The target is 3-oxoacyl-[acyl-carrier-protein] reductase FabG1 from Burkholderiales.

Target sequence: MHCPEWRRGGSIVFVSSTASRRPGGRNPAYETSKAALSAVCRAVALEGQPAGIRANTVVLGLIDTPMGRAATQARPDRLAQPMPFGRQGTAEEVAAAIRFLLSDEASYINAVELPVDGGMSAGIVLRK

Starting minibinder sequence: SILEELEEIAKENEVIEEKDLHFVLEKKQSKKMREIFLEVVKELKKNKKDIKKKKKSYVFFNLL

This is the structural model for those sequences.
């Protein structure tokens, strides 16, 4: 075995782009890219195991940005799209998930896909 | 190795370094993804005390 017992340790987090489609949309190219990223994450996690390196993926849902807020203000009559909890996620919420995966509290979490999307990947419940 | 490929990808893209933290953004990303990247980097810098200092960490935004 040529791999030395170097315990550099580390954590790699891949952040997937937000889906370009809303719930109900299908995009074969997007699904293929998502599967490829998942496979890359698993391969990195396996190669990194001897060095104590973990690799995980965060899959973003709808995230609030200054650009998105400006676009909404420019078109106030646009039909509101349904969103989990009635809102977009925040950069603070995304950062919290990433910080956790980078931290030693996630020491046995490896090669996982973590949705940070309010449950959008499972669906959105419409409420009257 | 795939780890070496990731290091080469980082060199070819926009990298923000904070000691042992490396944030990598693909250069051809949308303006929206770039805003998310920058805001997340700001938030992670605020509370990096929870991240072990002697471990290398990478955050890759949408490289595939």
């Amino acid at each position: 075995m040529h791999c030395p017992e170097w315990r550099r340790g580390g954590s790699i987090v891949f952040v997937s782009s937000t889906a370009s489609r809303r719930p109900g949309g299908r995009n074969p190219a997007y699904e293929t890219s998502k599967a490829a990223l998942s496979a890359v994450c698993r391969a990195v996690a396996l190669e990194g195991q001897p060095a104590g390196i973990r690799a995980n993926t965060v899959v973003l849902g709808l995230i609030d940005t200054p650009m998105g807020r400006a676009a909404t203000q420019a078109r106030p009559d646009r039909l509101a799209q349904p969103m989990p909890f009635g809102r977009q996620g925040t950069a603070e919420e995304v950062a919290a998930a990433i910080r956790f995966l980078l931290s030693d509290e996630a020491s046995y979490i490896n090669a996982v896909e973590l949705p940070v999307d309010g449950g959008m990947s499972a669906g959105i419940v419409l409420r009257k | 190795s795939i780890l070496e490929e990731l290091e080469e990808i980082a060199k070819e893209n926009e990298v923000i370094e904070e000691k042992d933290l490396h944030f990598v953004l693909e250069k051809k990303q949308s303006k929206k993804m770039r805003e998310i990247f920058l805001e997340v980097v700001k938030e992670l810098k605020k509370n990096k005390k929870d991240i072990k200092k002697k471990k290398k960490s990478y955050v890759f935004f949408n490289l595939l």

All structures and binding effects described here are computed, and none has been measured.

## Candidate 1

Assuming the starting binder acquires L3F, E43I and L64Q, the complex is predicted to be more stable. In helix 1, L3 touches only target E47, while the larger F3 ring also reaches W6, I12, V44, G48 and I53, a mostly nonpolar patch. In helix 2, I43 removes a negative charge beside target E92 and lies against A91, E92 and A95. Terminal Q64 gives up leucine's contact with target A36 and L37. The first two changes plausibly explain the gain, though neither is isolated. This becomes the working design.

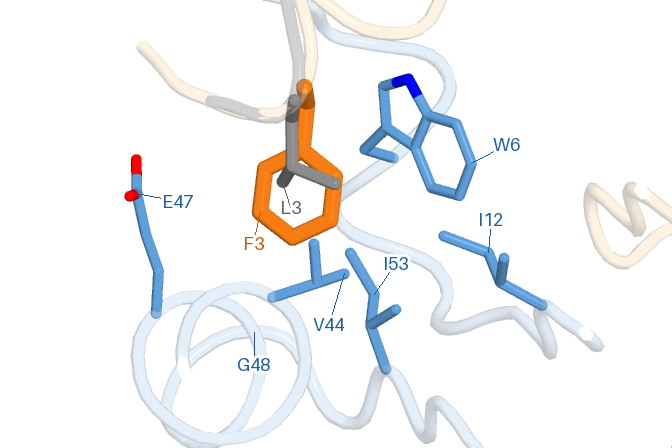
L3F beside target W6, I12, V44, E47, G48 and I53, with the old side chain gray, the new one orange and target residues blue. These views use one predicted model apiece and draw its polar contacts as dashes; only those that persist from model to model count as bonds in the text.

## Candidate 2

I43Y — predicted call: no real difference. Tyrosine keeps the contacts with target A91 and E92 but loses A95. A larger ring seems to add nothing on this helix surface, and I43 stays.

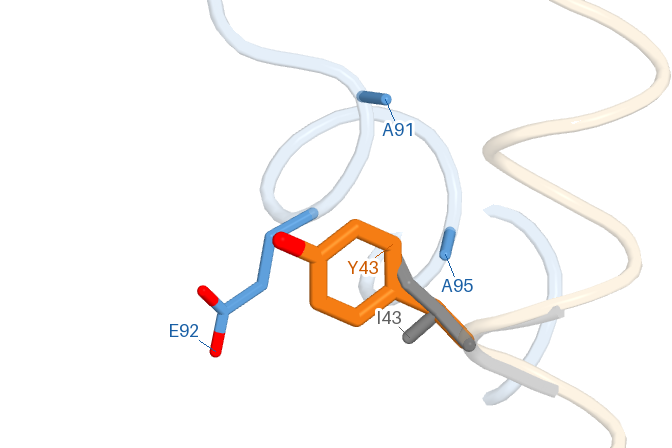
I43Y with target A91, E92 and A95.

## Candidate 3

For the F3L, E7K, I43K and Q64I variant, predicted affinity declines. L3 retreats to target E47, and K7 loses glutamate's hydrogen bond to target W6. K43 keeps isoleucine's partners, while I64 recovers target A36 and L37. Both lysines suit the nearby acidic residues in principle, yet neither forms a salt bridge. Losing the F3 ring is a likely cost, and the working design stands.

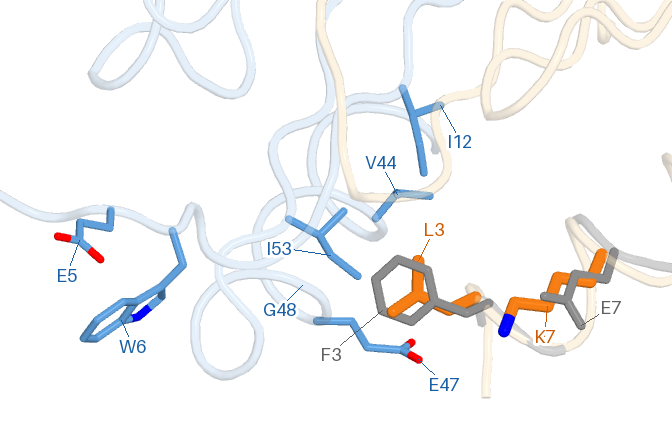
F3L and E7K near target E5, W6, I12, V44 and E47.

## Candidate 4

F3L, E35K and F61I are evaluated together, and the computed call is unfavorable. Leucine again covers less of the patch, reaching only target E47 and I53. In helix 2, E35 hydrogen-bonds to target T65 and the M67 backbone, whereas K35 only grazes M67. In strand 3, I61 retains target V15. Positions 3 and 35 could each contribute, and nothing is kept.

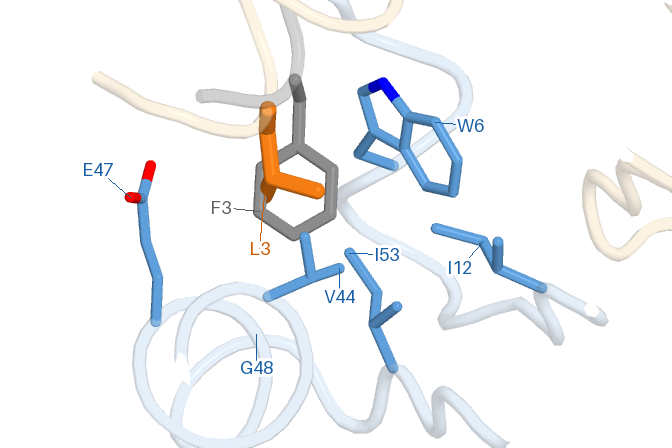
F3L with target W6, I12, V44, E47, G48 and I53.

## Candidate 5

With L21F, V40A, N47I and I51V, the complex is expected to be less stable. Alanine largely withdraws from target V94 and A95, and V51 loses isoleucine's loop contacts with target R99 and L102. F21 and I47 move closer to L102 and R99 respectively, but apparently cannot make up for the shortened side chains. The set is dropped.

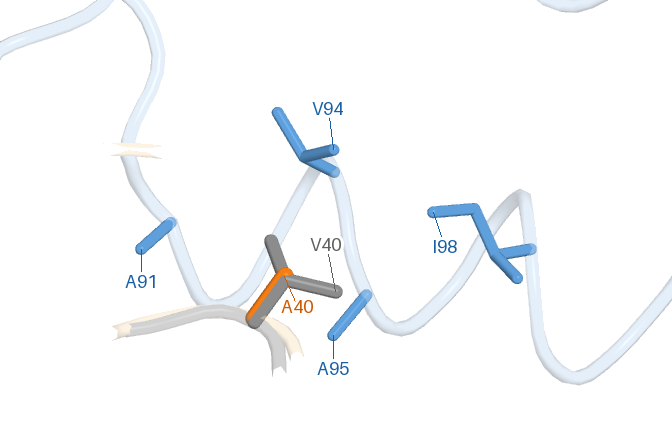
V40A facing target A91, V94, A95 and I98.

## Candidate 6

E35Q, F60L and F61S — predicted call: much worse. Q35 preserves glutamate's hydrogen bonds, which points toward the other substitutions, both in strand 3. Binder L60 still pairs with the backbone of target V13 and V15 but loses I12, and small, polar S61 scarcely reaches V15. Backbone pairing seems to need nonpolar bulk around it. The working design is unchanged.

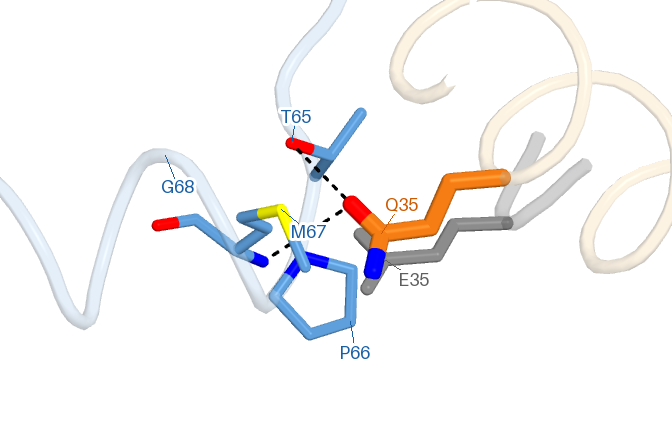
E35Q beside target T65, P66, M67 and G68.

## Candidate 7

For the D50G variant, predicted affinity improves. This loop position trades a salt bridge with target R99 for a backbone hydrogen bond with target D104. Glycine allows backbone angles that other residues disfavor, which may let the loop settle against the target. As the only substitution, D50G earns the credit and joins the working design.

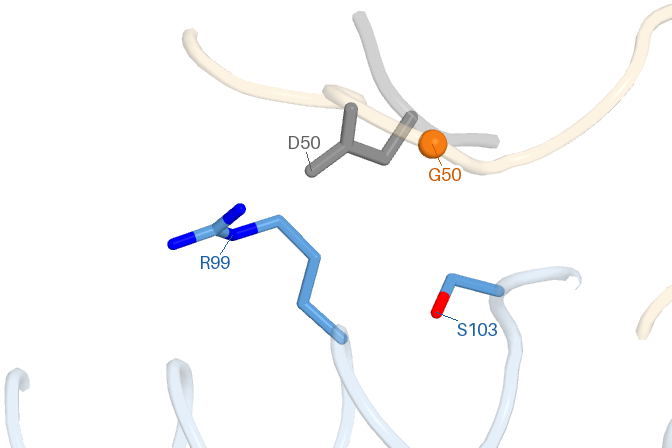
D50G near target R99 and S103.

## Candidate 8

For K32Q, I36L, K49D and Q64M, the modelled effect on binding is neutral. In helix 2, Q32 shifts from target T65 to M67, and L36 keeps target I63 while exchanging L60 and T65 for A91. D49 remains peripheral, and M64 gains target A36 and L37. Binder E35 also loses T65, so gains and losses may cancel. None is carried forward.

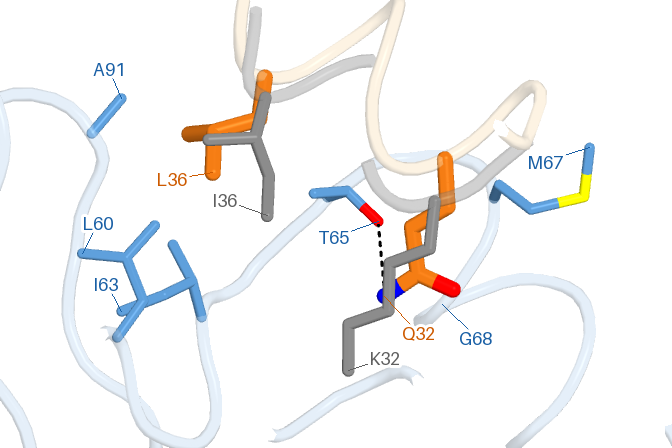
I36L and K32Q among target L60, I63, T65, M67 and A91.

## Candidate 9

Assuming the binder acquires I2T, L6F, L44R and K49L, the complex is predicted to be far less stable. No reliable bound arrangement emerges, so the new contacts are unknown. Previously, I2 and L6 share target V44, L44 rests on target A95, I98 and R99, and K49 is marginal. Arginine could be repelled by R99 and phenylalanine could crowd target F14, but both ideas are speculative. The set is discarded.

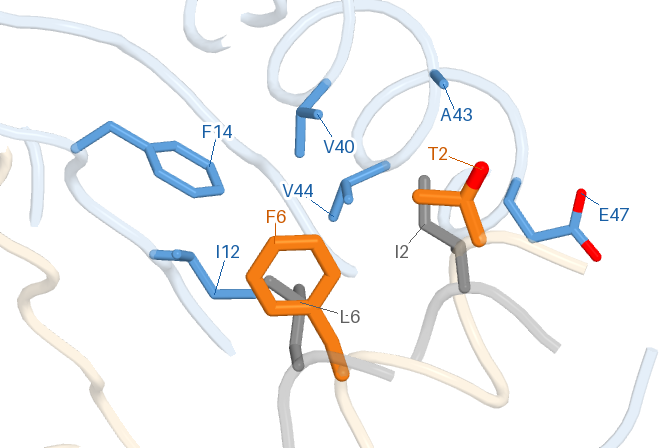
L6F and I2T with target I12, F14, V40, A43, V44 and E47.

## Candidate 10

L44Q, I51V and L63M — predicted call: worse. Polar Q44 leaves target A95 and I98 and only brushes R99. V51 again disengages, and the bond between binder G50 and target D104 disappears. Near the binder's end, M63 adds target L37 to F14, but the losses around R99 probably outweigh that. The working design stays.

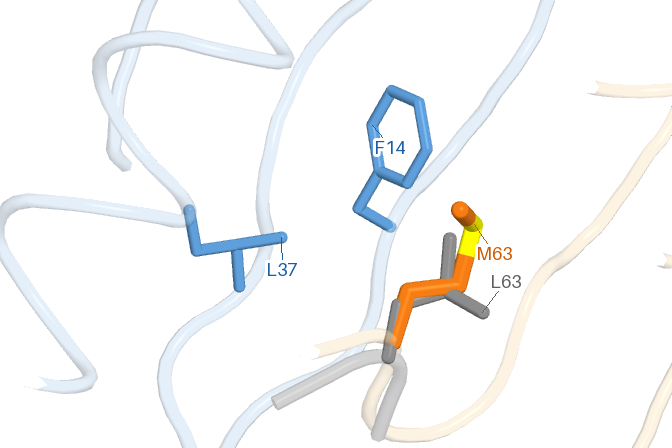
L63M beside target F14 and L37.

## Candidate 11

For the L63P variant, predicted affinity holds steady. Proline gives up leucine's contact with target F14 and finds no replacement, suggesting that this contact contributes little. L63 is retained.

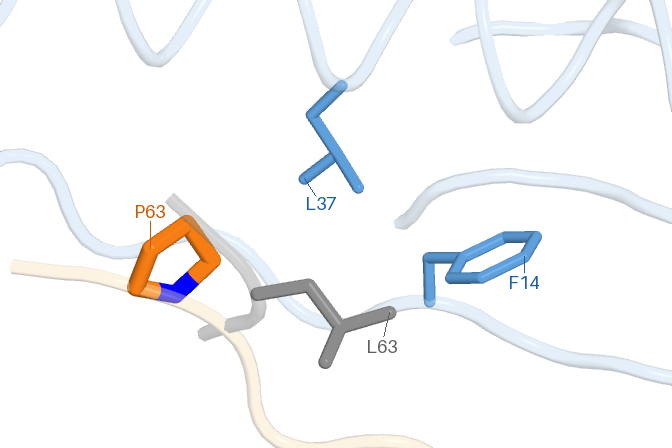
L63P with target F14 and L37.

## Candidate 12

E39S receives a neutral computed call. In helix 2, glutamate leans on target A91, which the shorter serine hardly reaches. Neither that contact nor the charge appears important, and E39 remains.

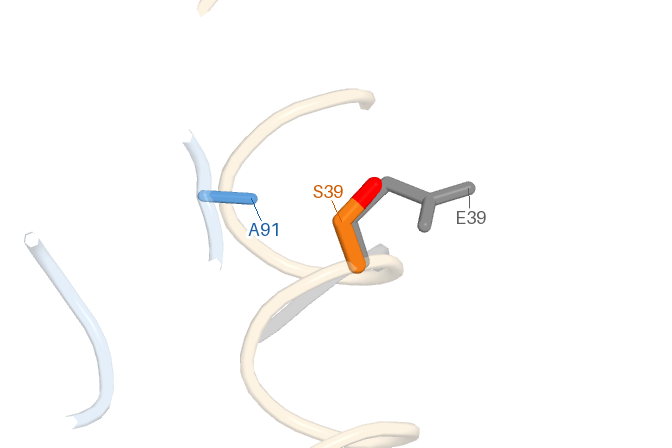
E39S next to target A91.

## Candidate 13

With E4Y, M33Y, E35T and F61W, the complex is expected to be about as stable as before. Position 4 stays clear of the target, and position 33 still only skims target S17. T35 touches target T65 but loses glutamate's hydrogen bonds, while W61 extends from target V15 to L60. Either those bonds are dispensable or the larger ring compensates. Nothing is adopted.

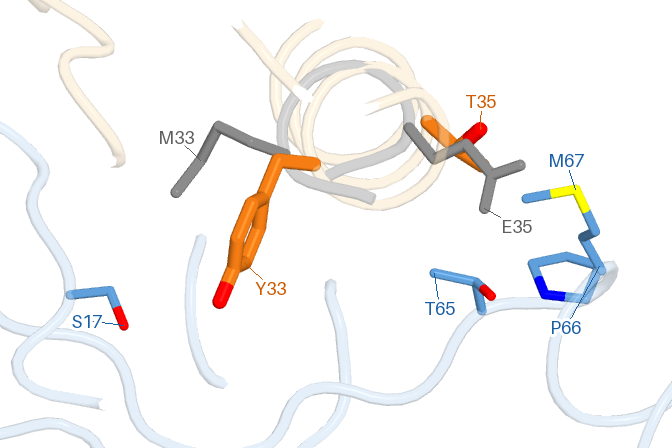
E35T and M33Y near target S17, T65, P66 and M67.

## Candidate 14

E7I, I51E and K55L — predicted call: much worse. I7 replaces a hydrogen bond to target W6 with nonpolar contact, and L55 spreads from target G9 to R8 and G10. E51 loses target R99 and L102, while binder G50 and K52 both let go of target D104, ending a backbone bond and a salt bridge. A charge in place of isoleucine may unseat the whole loop. The working design stands.

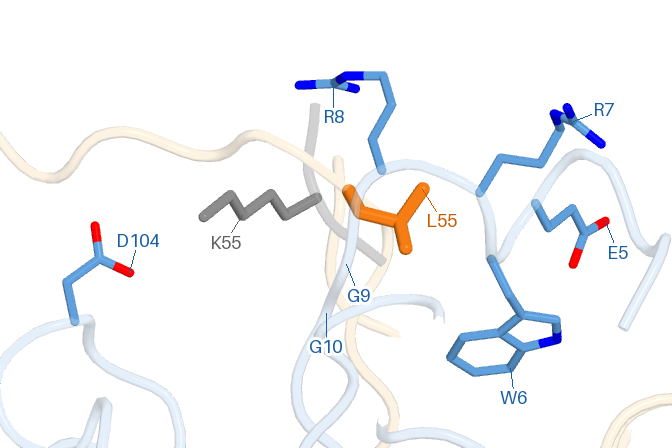
K55L near target R8, G9, G10 and D104.

## Candidate 15

For the I2T, L21M, V59L and F60L variant, predicted affinity declines sharply. T2 keeps its partners and adds a hydrogen bond to target E47, and M21 stays marginal. The larger changes are in strand 3, where L59 loses target I98 and L102, and binder L60 loses target I12, F14 and the backbone pairing with V13 and V15. The strand appears to lift away, and the set is dropped.

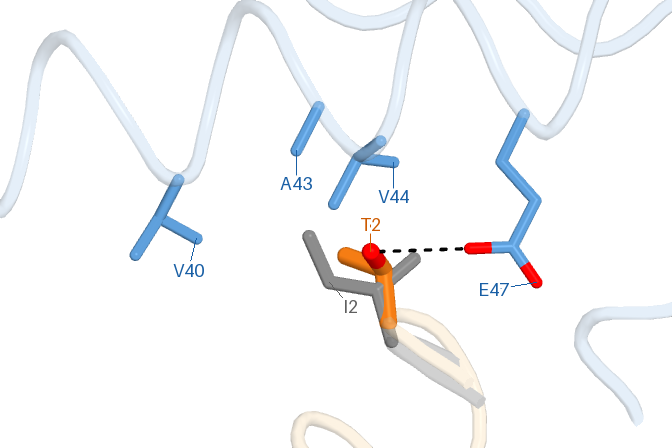
I2T with target V40, A43, V44 and E47.

## Candidate 16

L44A, K56H, Y58F and V59I are evaluated together, and the computed call is strongly unfavorable. A44 leaves target A95, I98 and R99 altogether. In strand 3, H56 loses target W6 and the backbone bond to S11, F58 loses target I12, and I59 keeps valine's contacts while adding V13. Removing the leucine is a plausible main cost, though the strand changes may share it. None is kept.

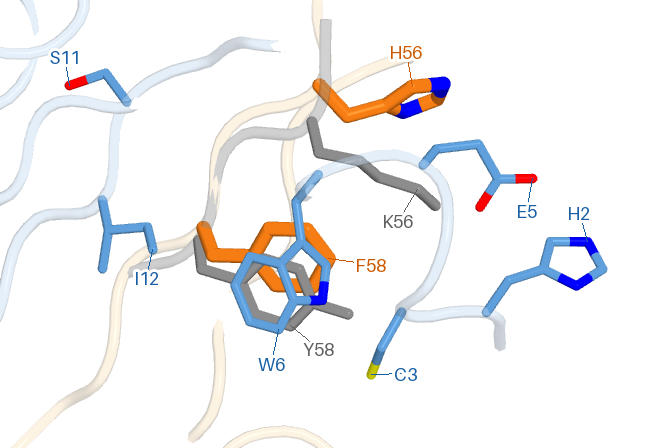
Y58F and K56H near target E5, W6, S11 and I12.

## Candidate 17

Assuming the binder acquires K31E, S57E and F60L, the complex is predicted to be less stable. E31 still touches target M67, and E57 makes fuller contact with target S11 and L102. Binder L60 keeps the strand pairing but again loses target I12. That recurring loss suggests a need for phenylalanine, although the added negative charges could also matter. The working design is unchanged.

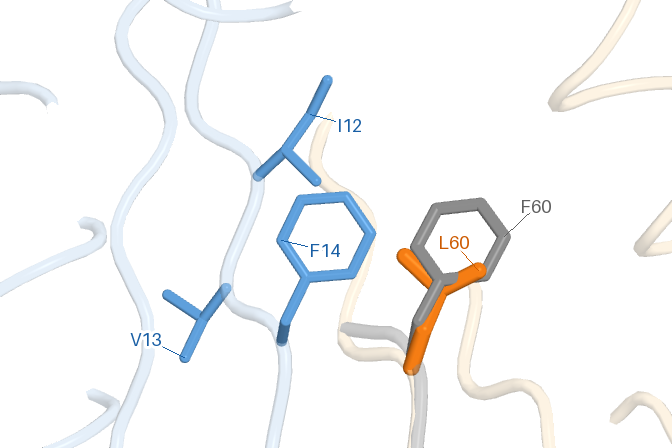
F60L against target I12, V13 and F14.

## Candidate 18

K55Q, K56I and N62E — predicted call: no real difference. Q55 adds a hydrogen bond to the backbone of target R8. I56 keeps target E5, W6 and the backbone bond to S11, and E62 keeps its backbone bond to target V15. Main-chain bonds can survive side-chain changes, which may explain the tolerance. These substitutions are not retained.

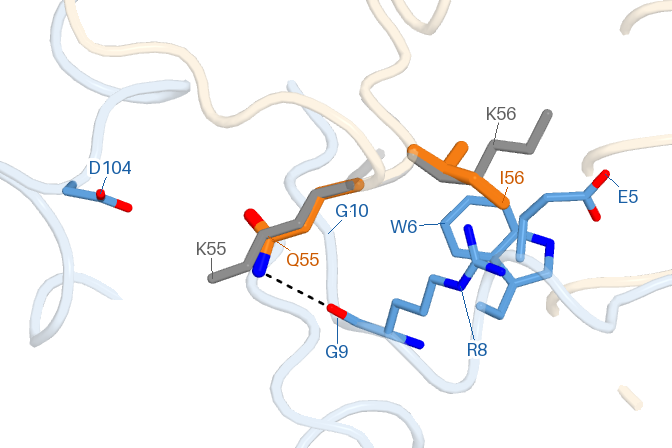
K56I and K55Q near target E5, W6, R8 and G9.

## Candidate 19

For the L25I, S57N, Y58W and N62I variant, predicted affinity improves. I25 in strand 2 stays off the target, and N57 makes only light contact. W58 keeps target W6 and the pairing with S11 and V13, but loses I12. Just past strand 3, I62 exchanges a backbone bond to target V15 for nonpolar contact with F14. Binder K56 also gains a backbone bond to target G9. Better seating at the strand's ends could explain the gain, but no substitution is isolated. All are carried forward.

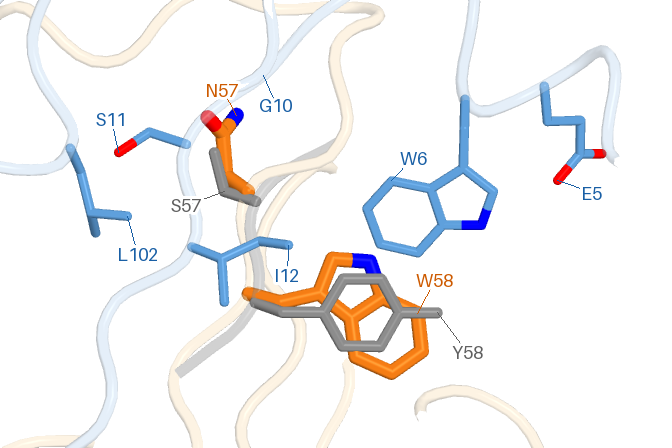
Y58W and S57N near target W6, G10, S11, I12 and L102.

## Final design

Candidate 19 is the best overall, with far better predicted binding than the start. It carries L3F, L25I, E43I, D50G, S57N, Y58W, N62I and L64Q.

Final sequence: SIFEELEEIAKENEVIEEKDLHFVIEKKQSKKMREIFLEVVKILKKNKKGIKKKKKNWVFFILQ

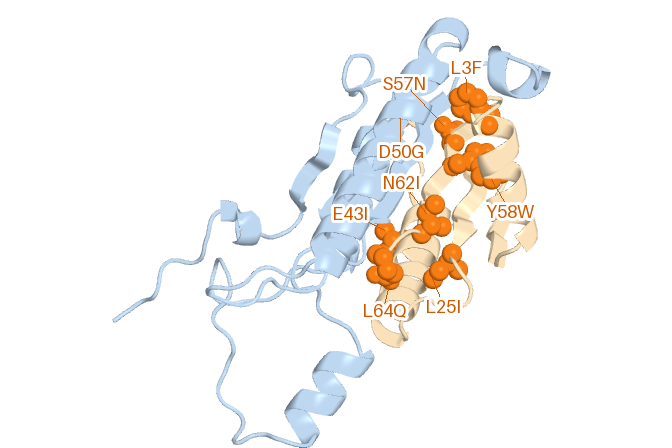
The final complex, with the target pale blue, the binder pale orange and side chains that differ from the start as orange spheres.

## What the target wants

The predictions favor a binder strand paired with target S11, V13 and V15 and backed by nonpolar side chains: an aromatic at 58, valine at 59 against target I98 and L102, phenylalanine at 60 over target I12 and F14, and a bulky residue at 61. On helix 1, they favor F3 in the patch around target W6 and V44, alongside I2 and L6. On helix 2, nonpolar V40, I43 and L44 suit the target surface around A95. In the following loop, G50 and K52 hold target D104, with I51 against R99 and L102.

Binder positions 39 and 63 look tolerant, and tyrosine at 43 adds nothing. The predictions argue against leucine at 3 or 60, and against smaller or polar residues at 44 and 51, although these patterns all come from combined substitutions.